# Minibinder mutations against a cyclophilin TM1367-like domain

The target is a cyclophilin TM1367-like domain-containing protein from Candidatus Verstraetearchaeota.

Target sequence: MPSSKESEIPILIEFESAKAEGVLSRILSPRTVESIVGALPFTSRTFLWKEEIYFETPVSAGPEKPRSTVTPGTLAYWPPSRAFCVFFGDSQPYSPVNVVGKLVSPLEAVRRVKRGEWVTVRMKC

Starting binder: QSEDEAAVRSLLRRLRERDPAAYRALRDRFLRGVEEGADPADLVFEAMAALYNNLGSIDSDLFRRVLRDPEGYRRFFRRVFERQ

Co-folded model of the target and the binder:
């Protein structure tokens, strides 16, 4: 299907205190992104580590083109805890991540997110 | 002691045996973080991540369960490390 094979997939990341838009990119980590898209929508609980929001996913994936360096606004998957990661500052991943996309919303949209908030990730239709 | 605490204790023992320098670095970093008032969730995350990096195959379910109780596991790690 052309839409399921689009290289970029718009998503919504809806926290209790904030709503952010992002884009997943199949080019960055094709297998990981395909697994995430196949699991949408999902709900989880947020954790924080430095300037990184992370939350577990129903996705099980190994390393894929792992990166040790990211930029603010990067969306990534971290295999050790099966986590979806949102980088919103200068912090770097603890260990290499599969980069899966970028935030479209300003970083300020997620800075108010608190540990323990419910979060839903869904395709933006 | 729960099964999860026993599992984490076993991982710490394995690290100490396999790489004593990495174990001491983890212990010292963790205890320094406690002394400096670091967020329990950050400390526990970093301890589990260090175990994963050094041992290579930690149960992802255990990782997630530990992170759901960071206050409890901060006390657990502190107790283990202070006896060393």
């Amino acid at each position: 299907m052309p839409s399921s094979k689009e290289s970029e997939i718009p998503i919504l990341i809806e926290f209790e205190s904030a709503k952010a838009e992002g884009v997943l990119s199949r080019i960055l980590s094709p297998r990981t992104v395909e697994s995430i898209v196949g699991a949408l929508p999902f709900t989880s609980r947020t954790f924080l580590w430095k300037e990184e929001i992370y939350f577990e996913t129903p996705v099980s994936a190994g390393p894929e083109k792992p990166r040790s360096t990211v930029t603010p606004g990067t969306l990534a998957y971290w295999p050790p805890s099966r986590a979806f990661c949102v980088f919103f500052g200068d912090s770097q991943p603890y260990s290499p991540v599969n980069v899966v996309g970028k935030l479209v919303s300003p970083l300020e949209a997620v800075r108010r997110v608190k540990r323990g908030e419910w979060v839903t990730v869904r395709m933006k239709c | 002691q729960s099964e999860d605490e026993a599992a984490v204790r076993s991982l710490l023992r394995r690290l100490r045996e396999r790489d004593p320098a990495a174990y001491r670095a983890l212990r010292d970093r963790f205890l320094r973080g406690v002394e400096e008032g670091a967020d329990p969730a950050d400390l526990v995350f970093e301890a589990m991540a260090a175990l994963y990096n050094n041992l290579g195959s930690i149960d992802s379910d255990l990782f997630r369960r530990v992170l759901r109780d960071p206050e409890g596991y901060r006390r657990f790690f502190r107790r283990v490390f202070e006896r060393q």

All structures and binding outcomes here are computed predictions, not measurements.

## G33->E/A41->P/Y52->H/S60->P

Q: What does G33->E/A41->P/Y52->H/S60->P do to the binder's predicted affinity?

A: Lowers it, so the starting design remains the incumbent. Originally, binder A41 rests against target R115 and Y52 against target P80, while S60 hydrogen-bonds to P80's backbone. G33 has no steady contact. The variant cannot be placed reliably; its prolines may disturb helices 3 and 4.

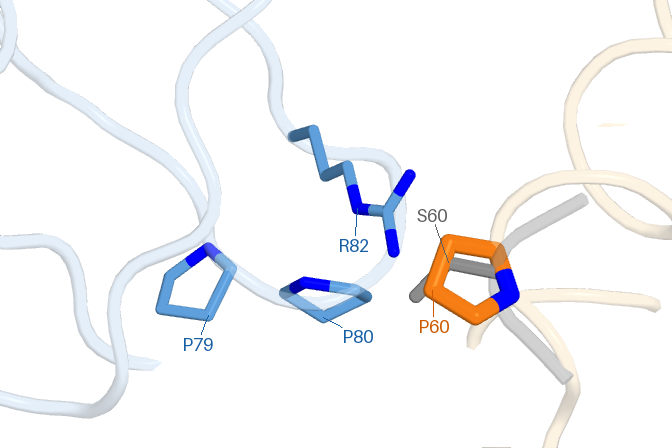
Binder S60->P near target P79, P80 and R82, with the old side chain gray, the new orange and target residues blue. Here and below, any dashes link polar atoms that lie close in one sampled model; the text goes by what most predictions agree on, which may be fewer bonds.

## R29->E/Y52->A/N53->R/S60->R

Q: Is it true that R29->E/Y52->A/N53->R/S60->R would leave binding unaffected?

A: No, predicted binding drops sharply. Binder R29 and N53 only graze the target, whereas Y52 and S60 both engage its P80. No dependable pose emerges, perhaps because the tyrosine ring is gone or arginine crowds and repels target R82.

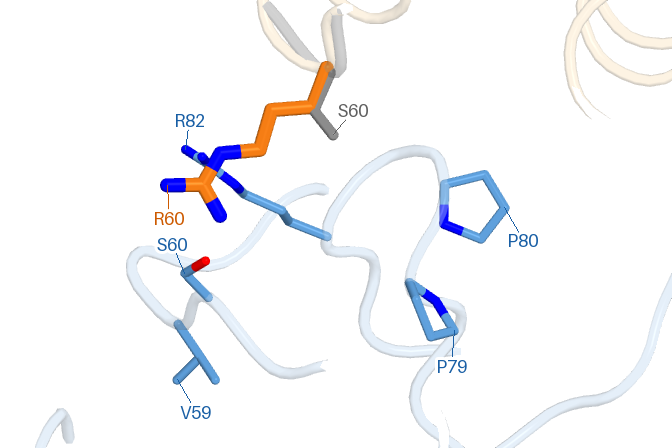
Binder S60->R, overlaid on the incumbent's pose, near target V59, S60, P79, P80 and R82.

## F45->R/N53->R/S60->R/L67->A

Q: Is F45->R/N53->R/S60->R/L67->A an improvement over the incumbent?

A: No, it is predicted to be a large step backward. Binder F45 nestles among target W49, Y54, W78 and Y94, and L67 meets target F47 and Y54. The new arrangement is uncertain, but burying a charge and shortening leucine would plausibly suit this aromatic surface poorly.

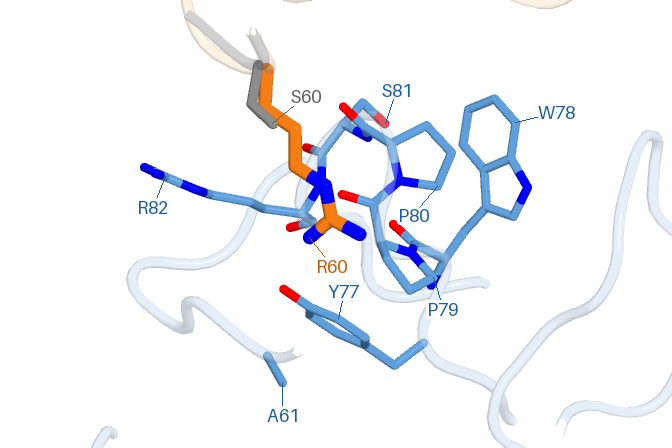
Binder S60->R, overlaid on the incumbent's pose, near target W78, P80, S81 and R82.

## A50->S/R64->Q

Q: Classify the effect of A50->S/R64->Q on predicted binding as increased, decreased or unchanged.

A: Increased, and both mutations are kept. In helix 4, binder R64 pairs with target E56 but lies near the target's positive R82. Neutral glutamine lies against target F47 and E56, possibly relieving repulsion. Binder position 50 loses its backbone hydrogen bond to target Y94, while N53 gains a hydrogen bond to target S95. Neither mutation can be credited alone.

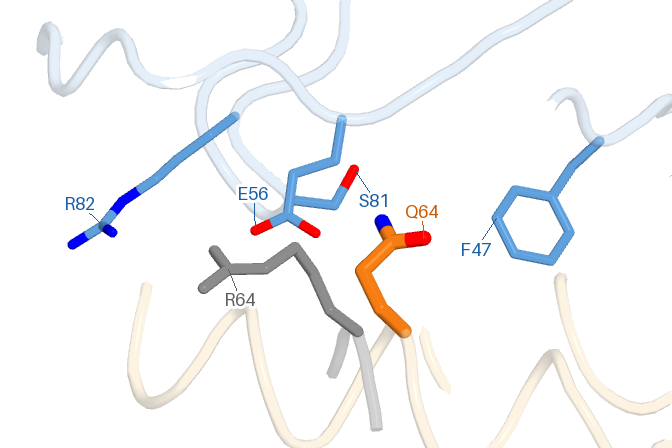
Binder R64->Q near target F47, E56, S81 and R82.

## E46->L/F63->S/Q64->Y/R68->K

Q: Claim: E46->L/F63->S/Q64->Y/R68->K binds better than the incumbent. Agree or disagree?

A: Disagree; modelled binding is far worse. Binder E46 hydrogen-bonds to target W49, and F63 sits against target W78 and S81. Leucine cannot supply that bond, nor serine that bulk. Without a trustworthy pose, the changes beside target F47, at 64 and 68, also remain suspects.

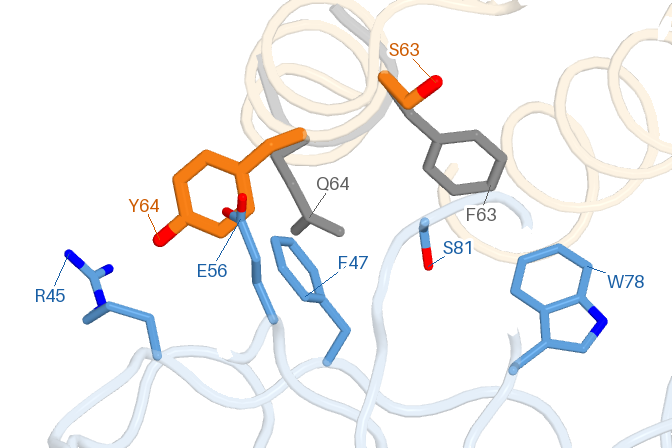
Binder Q64->Y/F63->S, overlaid on the incumbent's pose, near target F47, E56, W78 and S81.

## E46->V

Q: Should E46->V be considered a downgrade from the incumbent?

A: Yes, a severe predicted downgrade. This helix 3 glutamate both lies against target W49 and hydrogen-bonds to it. Valine is shorter, nonpolar and less suited to helices, any of which could explain why no convincing complex results.

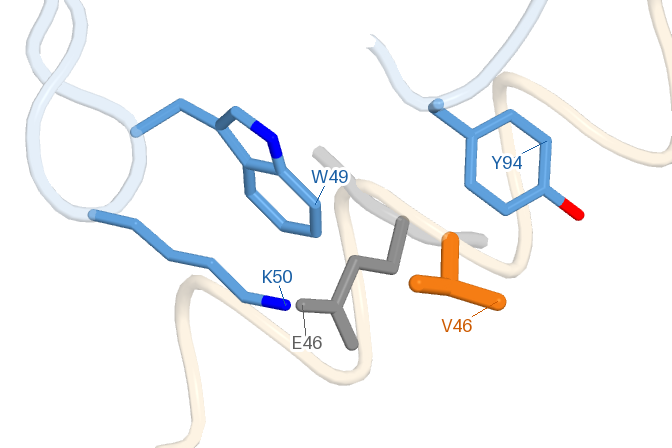
Binder E46->V near target W49, K50 and Y94.

## N53->A/L67->F

Q: What does N53->A/L67->F do to predicted affinity?

A: Lowers it. Alanine gives up the hydrogen bond to target S95, and phenylalanine keeps leucine's contact with target F47 but loses Y54. Target Y94 gains hydrogen bonds from binder R29 and S50 yet parts from binder F45, suggesting that extra polar contacts need not compensate for lost packing.

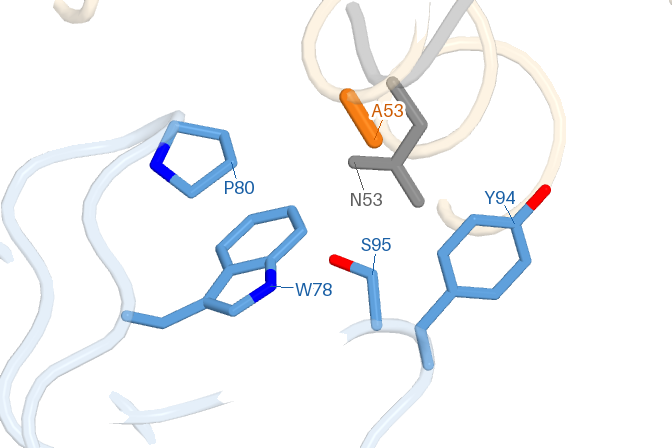
Binder N53->A near target W78, P80, Y94 and S95.

## N53->Y/S60->D

Q: Is it true that N53->Y/S60->D would leave binding unaffected?

A: No, computed binding falls steeply. In the incumbent, N53 bonds to target S95 and S60 fits against target S81. The variant's placement is unresolved; tyrosine may be too large, or aspartate costly to strip of water.

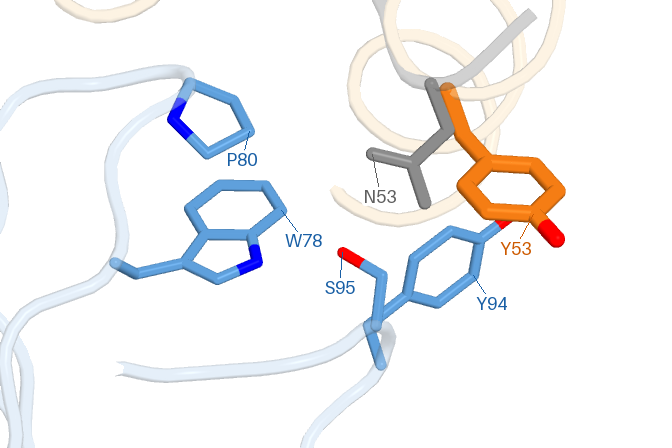
Binder N53->Y, overlaid on the incumbent's pose, near target W78, P80, Y94 and S95.

## D19->N/V66->A

Q: Is D19->N/V66->A an improvement over the incumbent?

A: No, it is predicted to be on par, and is not kept. Neither binder position, 19 in a loop or 66 in helix 4, contacts the target consistently before or after.

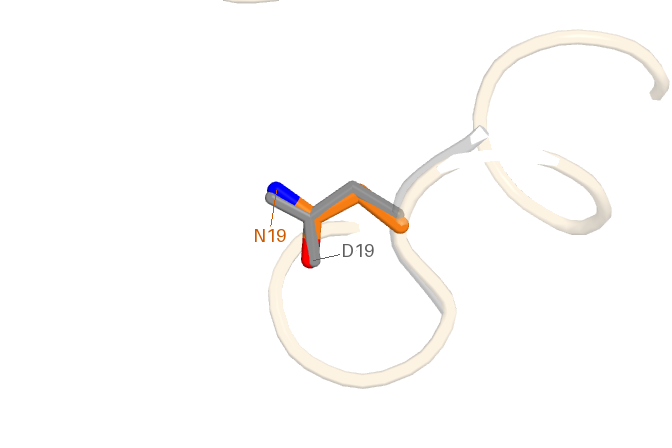
Binder D19->N, with no target residue close enough to draw.

## L26->A/A41->D/G72->S/R75->A

Q: Is predicted binding increased, decreased or unchanged by L26->A/A41->D/G72->S/R75->A?

A: Increased, and all four mutations carry forward. Binder A41 only brushes target R115, whereas aspartate forms a salt bridge with it. Binder D42 also gains a hydrogen bond to the backbone of target K50, though N53 loses its bond to target S95. Charge pairing is a plausible cause, but the other three mutations, despite lacking steady contacts, may contribute.

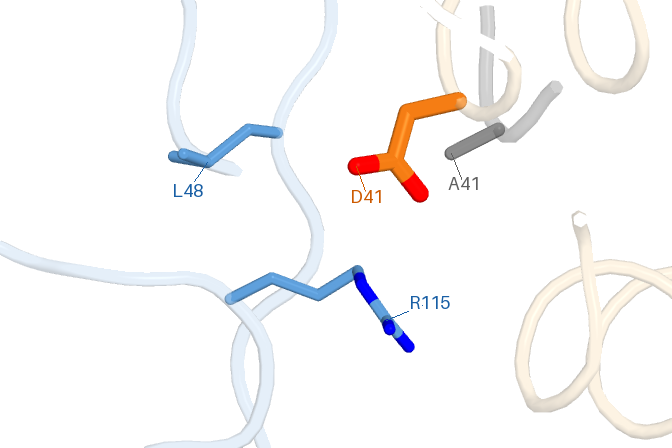
Binder A41->D near target L48 and R115.

## F45->M/E46->D/F63->N/R68->Q

Q: Claim: F45->M/E46->D/F63->N/R68->Q binds better than the incumbent. Agree or disagree?

A: Disagree; it is expected to bind much worse. It removes both phenylalanine rings that meet target W78, shortens the acid reaching target W49 and K50, and replaces the arginine on target F47. No reliable pose shows which loss matters most.

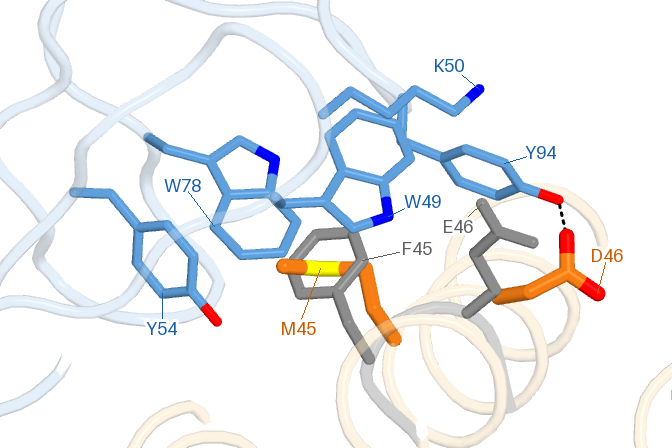
Binder F45->M/E46->D near target W49, K50, Y54, W78 and Y94.

## R68->K

Q: We would like to know whether R68->K counts as a downgrade.

A: Yes, a predicted downgrade. Arginine leans on target F47, despite the like charge of target R45 nearby, while lysine scarcely reaches that ring. Binder D42 and E46 also lose their bonds to target K50. Since the charge is unchanged, arginine's length and flat tip probably matter.

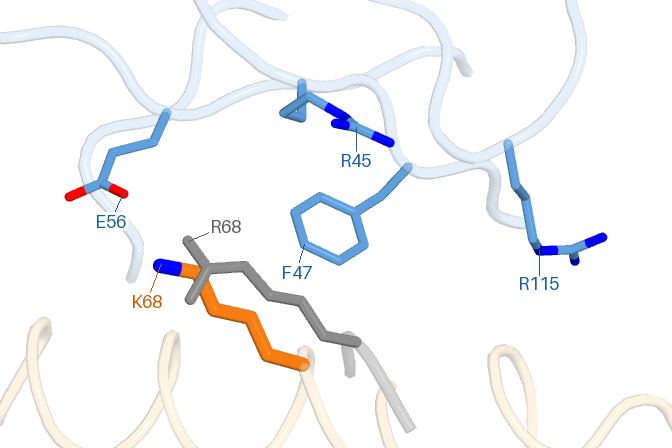
Binder R68->K near target R45, F47, E56 and R115.

## L11->Y/S50->A/Q64->R/L67->I

Q: What does L11->Y/S50->A/Q64->R/L67->I do to predicted affinity?

A: Lowers it greatly. Binder Q64 hydrogen-bonds to target E56 and, like L67, touches target F47. Restoring A50 and R64 undoes an earlier gain, isoleucine may fit poorly, and tyrosine at 11, away from the interface, could disturb the fold. With the pose uncertain, these remain guesses.

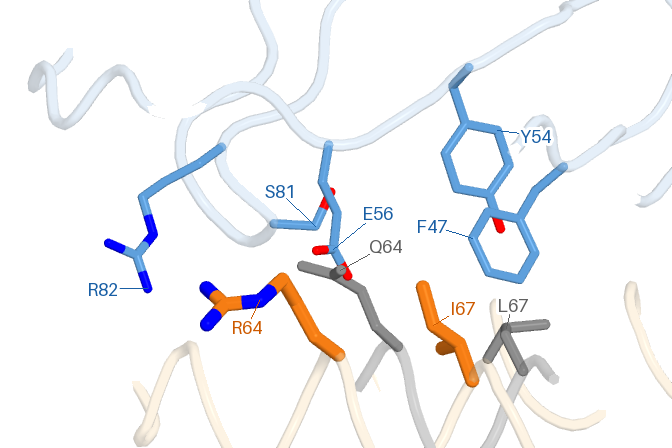
Binder Q64->R/L67->I near target F47, Y54, E56, S81 and R82.

## M48->F/V66->A

Q: Is it true that M48->F/V66->A would leave binding unaffected?

A: No, predicted binding rises, and both mutations are kept. Neither position holds a target contact before or after. Elsewhere, binder D39 gains a salt bridge to target R115, while bonds to target K50 disappear. Repacking within the binder may be responsible. V66->A made little difference alongside D19->N, which points toward M48->F without isolating it.

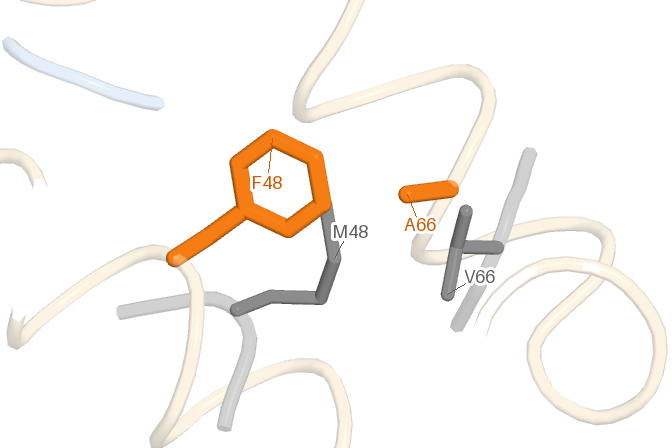
Binder M48->F/V66->A, with no target residue close enough to draw.

## P70->A

Q: Is P70->A an improvement over the incumbent?

A: Yes, a predicted improvement, and it is kept. This helix 5 position has no steady target contact in either design, so direct contacts do not explain the gain. Removing proline may let the backbone adjust: binder D42 now pairs with target R115, and D41 reaches target F47, although some packing on target Y94 is lost.

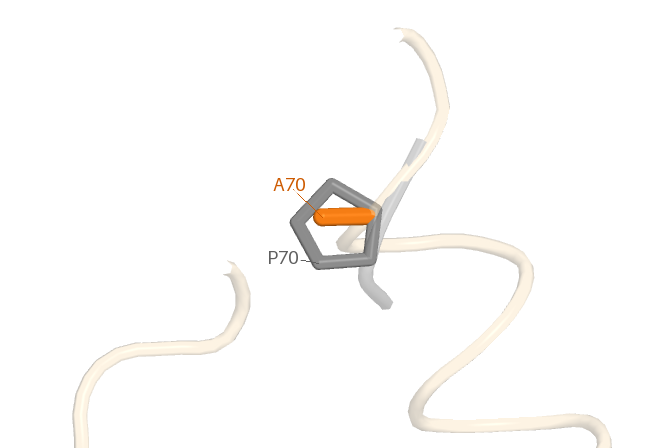
Binder P70->A, with no target residue close enough to draw.

## S50->Y/S60->V

Q: Classify the effect of S50->Y/S60->V on predicted binding as increased, decreased or unchanged.

A: Decreased, by a wide margin. Binder S50 only skims target Y94, but S60 hydrogen-bonds to the backbone of target P79 and P80. The variant finds no clear placement; valine lacks serine's hydroxyl, and tyrosine may crowd the interface.

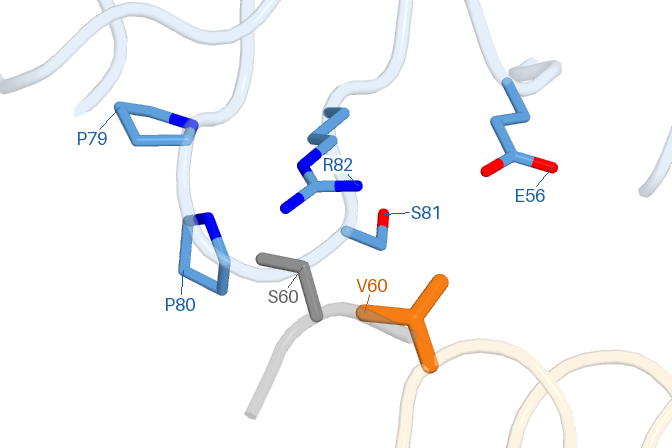
Binder S60->V near target E56, P79, P80, S81 and R82.

## What the target wants

The best design carries A50->S/R64->Q, L26->A/A41->D/G72->S/R75->A, M48->F/V66->A and P70->A. Its interface is confidently modelled, and it is predicted to bind far better than the start.

Final binder: QSEDEAAVRSLLRRLRERDPAAYRAARDRFLRGVEEGADPDDLVFEAFASLYNNLGSIDSDLFQRALRDAESYRAFFRRVFERQ

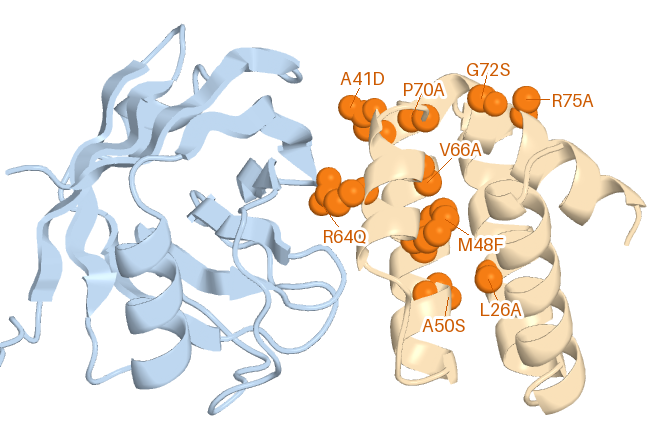
The final complex, with the target pale blue, the binder pale orange and side chains differing from the start as orange spheres.

The predictions favor a hydrophobic center on helices 3 and 4: binder F45 among target W49, Y54, W78 and Y94, binder Y52 and F63 on target P80, and binder L67 on target F47. Around it, they favor acids at 39, 41 and 42 facing target R115, with binder D61 paired to target R82. They also favor glutamate at 46 for target W49, small polar serine at 60 for the target's P79–P80 backbone, asparagine at 53, and neutral glutamine at 64 with arginine at 68 near target E56.

The clearest mutations to avoid are E46->V and R68->K, each unfavorable alone. Replacing binder F45, Y52, N53, S60, F63 or L67 also fares poorly, though only tested in combinations. Positions outside the interface deserve attention too, since predicted binding can improve without the mutated residue touching the target.